User: The target is an OsmC family protein from the Terrabacteria group.

Target sequence: MPPSVGGTGSSPSPGWLFRAALASCDATLIAMRAAVQGIQLSRLEVAVDSESDDRGILGLDDGVPAGPLRIRVRVRLASSDATESELRKIVDWGDRHCPVSDAARRSIETTVDVETGSG

Starting minibinder: VPIIRRDQVLVRLLNPDEVDEDDEDVIARLAMEQDGDDLYVLILRRTGDPNTIEMEIRNADDPDEVWRDLIEFN

Model: All structures here are modelled, so every effect on binding is a prediction rather than a measurement.

User: What does R6D/V11R/M55Y do to the binder?

Model: It is predicted to be severely damaging, so the starting design remains the parent. The variant cannot be placed reliably on the target. In the parent's first strand, Arg6 forms a salt bridge with target Glu51, and Val11 rests against target Ala23, Ser24 and Ala27. Charge reversal at the former and crowding at the latter are plausible causes, though binder Tyr55 could also disturb packing against target Thr28.

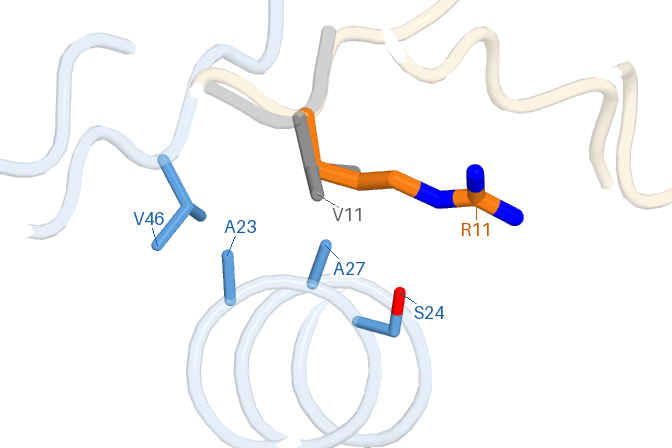
V11R beside target Ala23, Ser24, Ala27 and Val46, with the old side chain gray, the new one orange and target residues blue. Here and below, any dashes link polar atoms that lie close in one sampled model; the text counts only contacts that most of the models share.

User: What about R5T/Q8D/L13T?

Model: Predicted binding is weaker. Binder Thr5 makes a hydrogen bond to target Asp54 in place of a salt bridge. Binder Asp8 loses glutamine's hydrogen bond to target Asp49 and puts two acids together, while the shorter Thr13 no longer reaches target Leu41. Any of these could contribute.

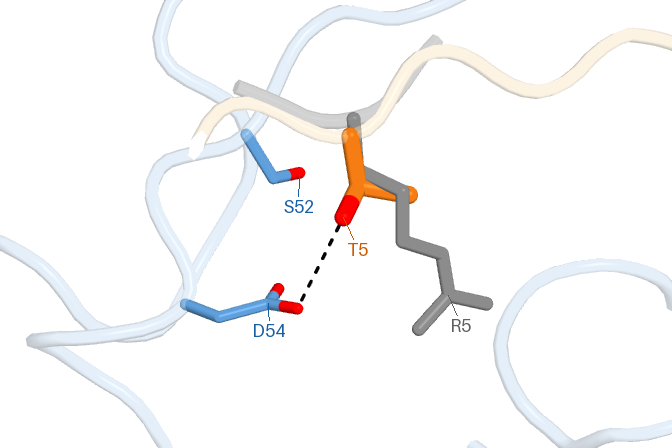
R5T with target Ser52 and Asp54.

User: How does V1G/L30F/F73L fare?

Model: It is predicted to be neutral, and the parent stays. Binder Phe30 keeps the contact with target Ala27 and adds target Leu44, without evident net benefit. Binder Leu73 meets target Met32 as phenylalanine does, suggesting that a ring is optional there. The binder's first residue only grazes the target either way.

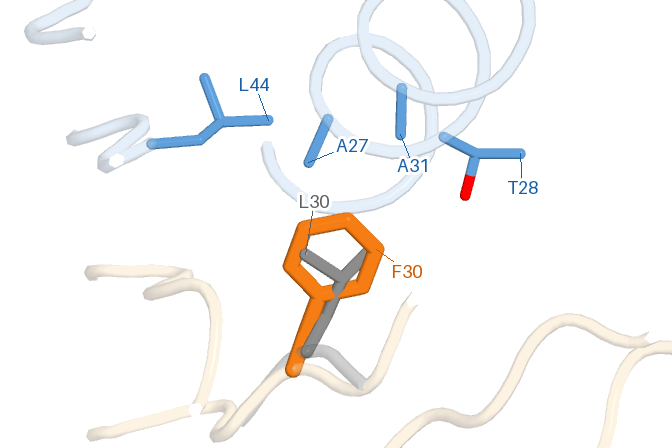
L30F with target Ala27, Thr28, Ala31 and Leu44.

User: And E33Y/L44R/I53W?

Model: This is a predicted loss. Binder Arg44 and Trp53 still meet target Thr28 and Met32, respectively, and binder Tyr33 remains peripheral. Elsewhere, binder Gln8 loses target Ala47, and binder Leu13 loses target Arg43. The added bulk or charge may be unsettling the first strand indirectly.

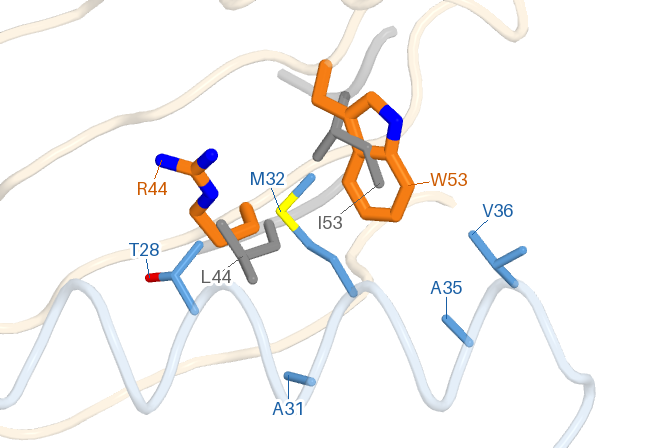
L44R/I53W with target Thr28, Ala31, Met32 and Ala35.

User: What happens with I3D/D7E/A28W?

Model: The variant is predicted to be strongly deleterious, and no dependable binding arrangement emerges. The parent's Ile3 lies against target Asp54 and Arg55, with its backbone bonded to target Asp53 and Asp54, so an aspartate there could be repelled. Binder Trp28 might also crowd target Ala31, and Glu7 lengthens a side chain facing target Arg19. Their effects cannot be separated.

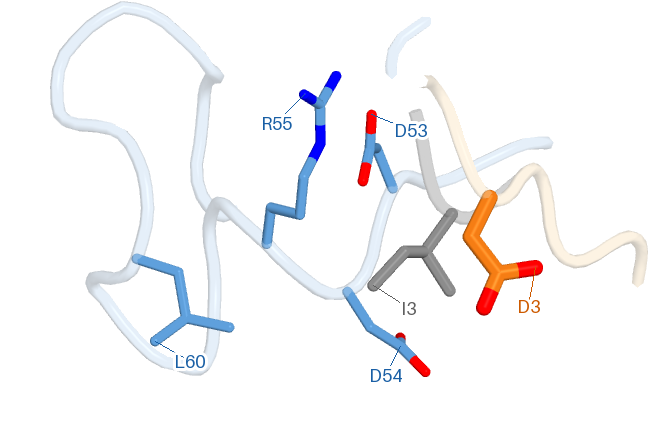
I3D with target Asp53, Asp54, Arg55 and Leu60.

User: What does Q8R/Q34K/D38A do?

Model: It is predicted to be beneficial and becomes the parent. Binder Arg8 turns a hydrogen bond with target Asp49 into a salt bridge, despite the nearby positive charge of target Arg74. In the binder's second strand, Lys34 retains contact with target Trp16 and adds a hydrogen bond to the backbone of target Ser11. Both are plausible contributors, while binder position 38 has no lasting target contact before or after.

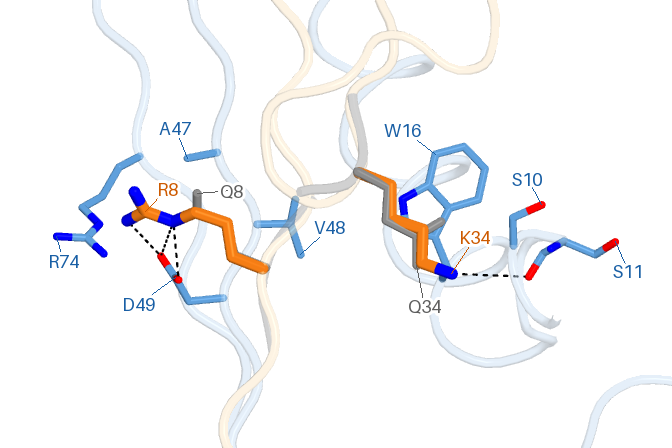
Q8R/Q34K with target Ser11, Trp16, Asp49 and Arg74.

User: How does R5E/L13F/E33L compare with that parent?

Model: The modelled interface deteriorates. Binder Glu5 sits near the like-charged target Glu51 and loses the backbone bond to target Ser52. Binder Ile3 also loses its backbone bonds, suggesting that repulsion dislodges this end of the strand. Binder Phe13 keeps leucine's contacts and adds target Ser42, while binder Leu33 hardly engages the target.

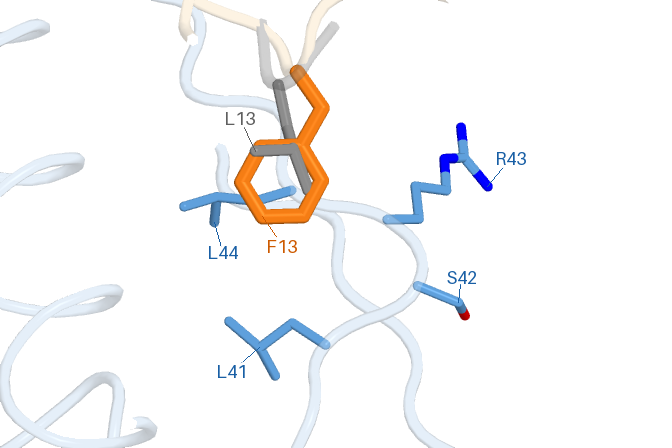
L13F with target Leu41, Ser42, Arg43 and Leu44.

User: What about L10V/I53Y/F73Y?

Model: These replacements are predicted to be tolerated, with no advantage, and are not kept. Binder Tyr73 reaches beyond target Met32 to Val36 and Trp93, and hydrogen-bonds to target Arg33. Binder Val10 adds target Glu45, and binder Tyr53 stays on target Met32. The contacts do not explain why this broader footprint brings no gain.

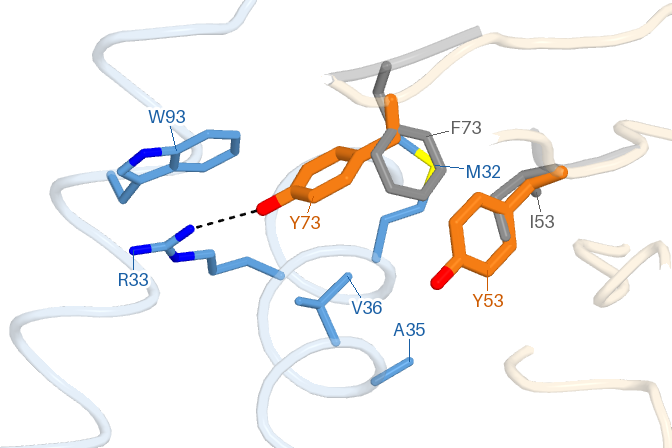
F73Y/I53Y with target Met32, Arg33, Val36 and Trp93.

User: And R5A/V11A/F73G?

Model: Predicted binding is much weaker. Binder Ala5 loses target Asp54, binder Ala11 loses target Ser24 and Ala27, and binder Gly73 lets go of target Met32. Both alanines keep their backbone hydrogen bonds, which suggests that strand pairing needs support from side-chain packing.

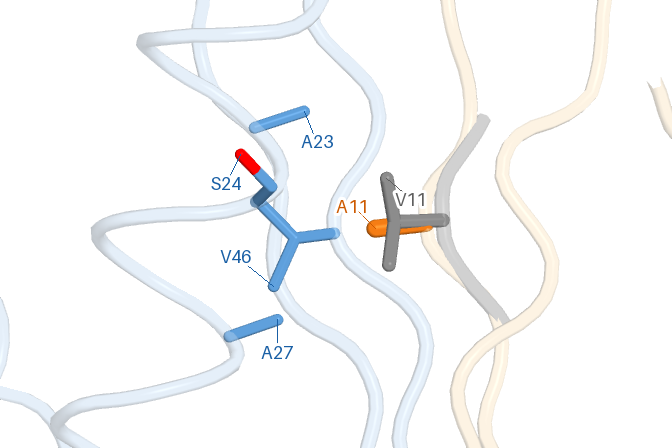
V11A with target Ala23, Ser24, Ala27 and Val46.

User: What comes of I3Q/R6N/M32S?

Model: The result is a large predicted loss. Binder Asn6 gives up the salt bridge to target Glu51, and the small, polar Ser32 loses methionine's contacts with target Trp16 and Ser24. Binder Gln3 keeps its backbone bonds but no longer nestles against target Asp54. The binder also shifts, losing contacts with target Ala27 and Leu41, perhaps because several anchors weaken together.

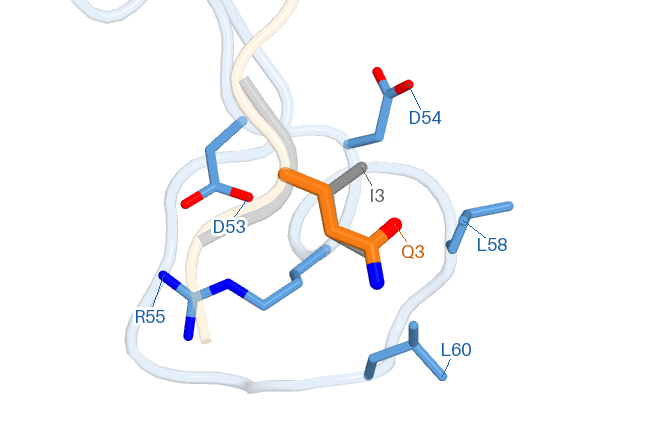
I3Q with target Asp53, Asp54 and Arg55.

User: How does V1G/D7E/R8E fare?

Model: Predicted binding is about the same, so the parent stays. Binder Glu8 forms a salt bridge with target Arg74 but faces the like charge of target Asp49, mirroring arginine's compromise. Binder Glu7, longer than aspartate, gains a salt bridge with target Arg19. Binder Gly1 remains at the margin.

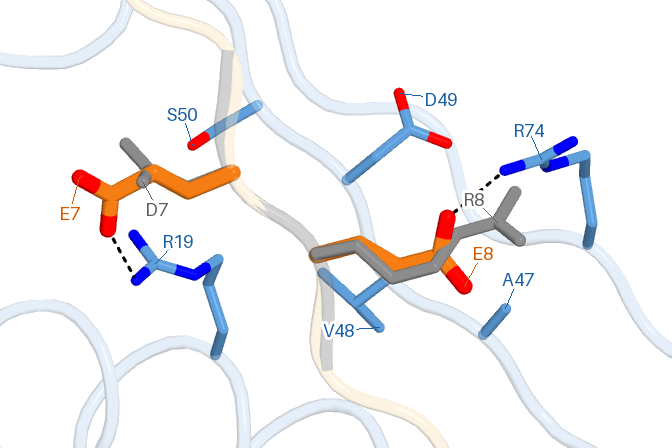
R8E/D7E with target Arg19, Asp49, Ser50 and Arg74.

User: And V1G/R8E/Y40L?

Model: The modelled interface deteriorates sharply. Binder Leu40 still touches target Trp16 and adds Pro12, but the binder moves and sheds contacts with target Ala27 and Leu41. Since V1G/R8E also occurs in the preceding neutral variant, suspicion falls on removing the ring of binder Tyr40. However, D7E is absent here and may compensate for R8E in that variant.

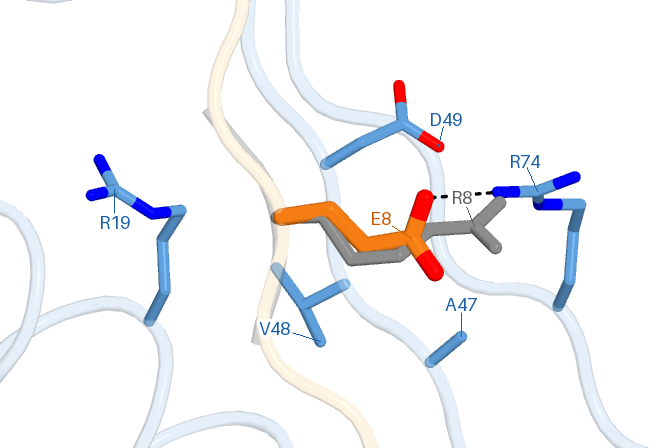
R8E with target Arg19, Ala47, Asp49 and Arg74.

User: What does R6H/D7E/V11P do?

Model: It is predicted to be highly damaging, leaving the binder's placement uncertain. Proline lacks an amide hydrogen and suits strands poorly, so it probably disrupts the pairing of binder position 11 with target Val46. Binder His6 is also unlikely to preserve the salt bridge to target Glu51. D7E, tolerated in another combination, is a less likely cause.

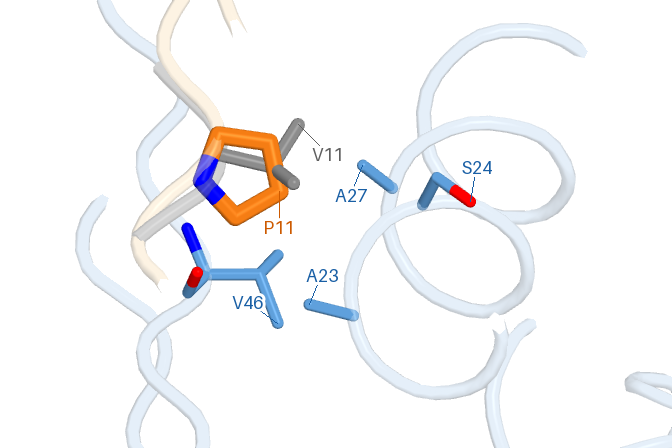
V11P with target Ala23, Ser24, Ala27 and Val46.

User: What about D7T/R12N/Y40W?

Model: This variant is predicted to be deleterious. Binder Thr7 keeps its backbone pairing and hydrogen-bonds to target Arg19, while binder Asn12 stays against target Glu45 without arginine's complementary charge. Binder Trp40 still meets target Trp16, but binder Met32 loses that contact. The larger ring may disturb the packing, though the cause is not isolated.

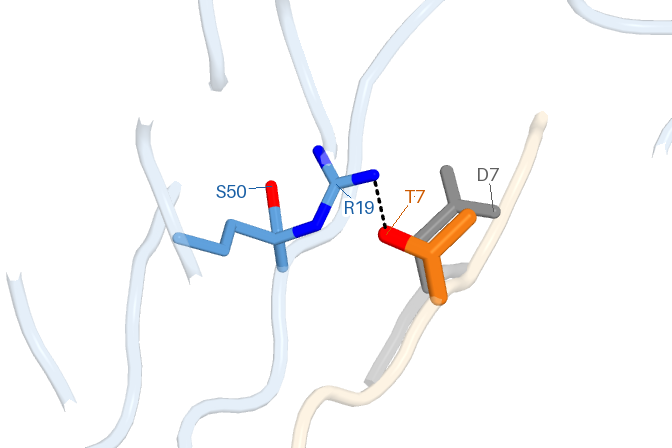
D7T with target Arg19 and Ser50.

User: How does R5L/R8Y/F73M turn out?

Model: It brings a predicted loss. Binder Leu5 touches target Asp49, abandoning target Asp54 and the backbone bond to Ser52. Binder Tyr8 lies against target Ala47 and Asp49 but cannot form a salt bridge, while binder Met73 retains target Met32. Removing two positive charges along an acidic stretch is a plausible explanation.

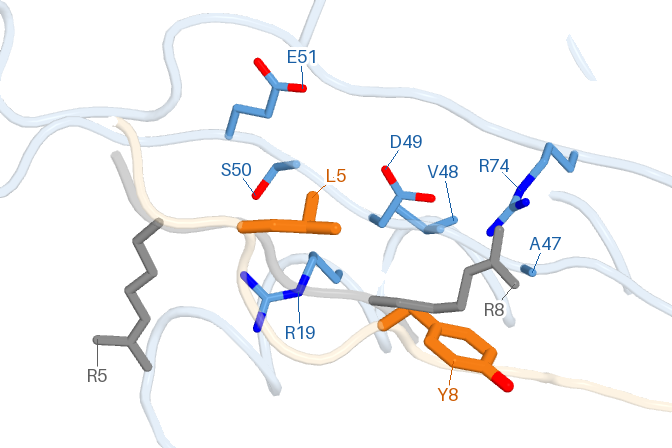
R8Y/R5L with target Ala47, Asp49, Glu51 and Arg74.

User: What happens with R5K/V9A/V66S?

Model: Predicted binding is stronger, and this variant becomes the parent. Binder Lys5 preserves the positive charge and the contacts with target Ser52 and Asp54. Binder Ala9, like valine, fits against target Trp16, Arg19 and Ala20 and pairs with Val48. Binder position 66 stays off the interface. Apart from binder Leu39 reaching target Ser11, little changes, so the contacts leave the gain largely unexplained.

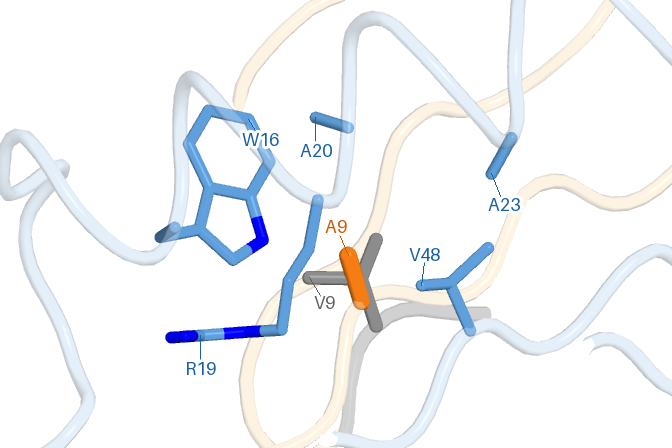
V9A with target Trp16, Arg19, Ala20 and Val48.

User: And D37V/Y40F/T52I?

Model: It is predicted to be neutral and is not carried forward. Binder Phe40 meets target Trp16 as tyrosine does, suggesting that the hydroxyl is dispensable. Binder Val37 loses only a glancing contact with target Ser10, and binder position 52 has no persistent target contact either way.

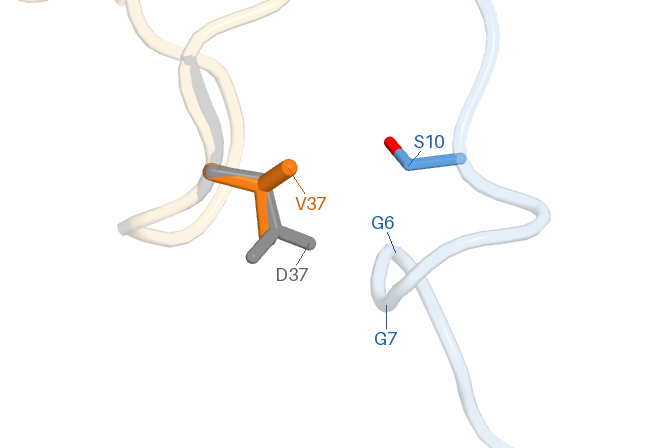
D37V with target Gly6, Gly7 and Ser10.

User: Which design is best overall?

Model: The one combining Q8R/Q34K/D38A with R5K/V9A/V66S. Its predicted binding is much stronger than the starting design's, and its interface is modelled with confidence.

Final sequence: VPIIKRDRALVRLLNPDEVDEDDEDVIARLAMEKDGDALYVLILRRTGDPNTIEMEIRNADDPDESWRDLIEFN

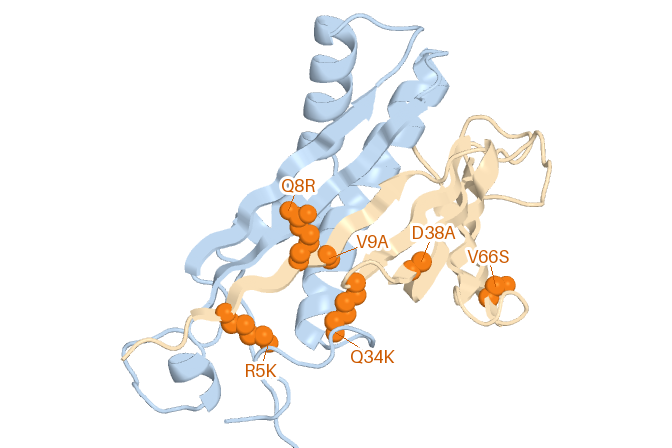
The final complex, with the target pale blue, the binder pale orange and side chains that differ from the start as orange spheres.

User: What does this target want from a binder?

Model: The predictions favor a binder strand whose positions 5, 7, 9, 11 and 13 pair with the target backbone from Ser52 to Leu44. Because replacements come in groups, individual preferences are inferences. Positive side chains at binder positions 5, 6 and 8 suit target Asp54, Glu51 and Asp49, although binder Glu8 is tolerated alongside Glu7. For nonpolar packing, the favored binder residues are Ile3, a small residue at 9, Val11 and Leu13.

Beyond that strand, the predictions favor binder Met32, Lys34 and tyrosine or phenylalanine at 40 around target Trp16. Binder Leu44 suits target Thr28, and sizeable hydrophobic side chains at binder positions 53 and 73 cover target Met32. The binder changes to avoid are acids at 3, 5 or 6, loss of positive charge at 5 or 6, proline, arginine or alanine at 11, and stripping back the side chains at 32 or 73.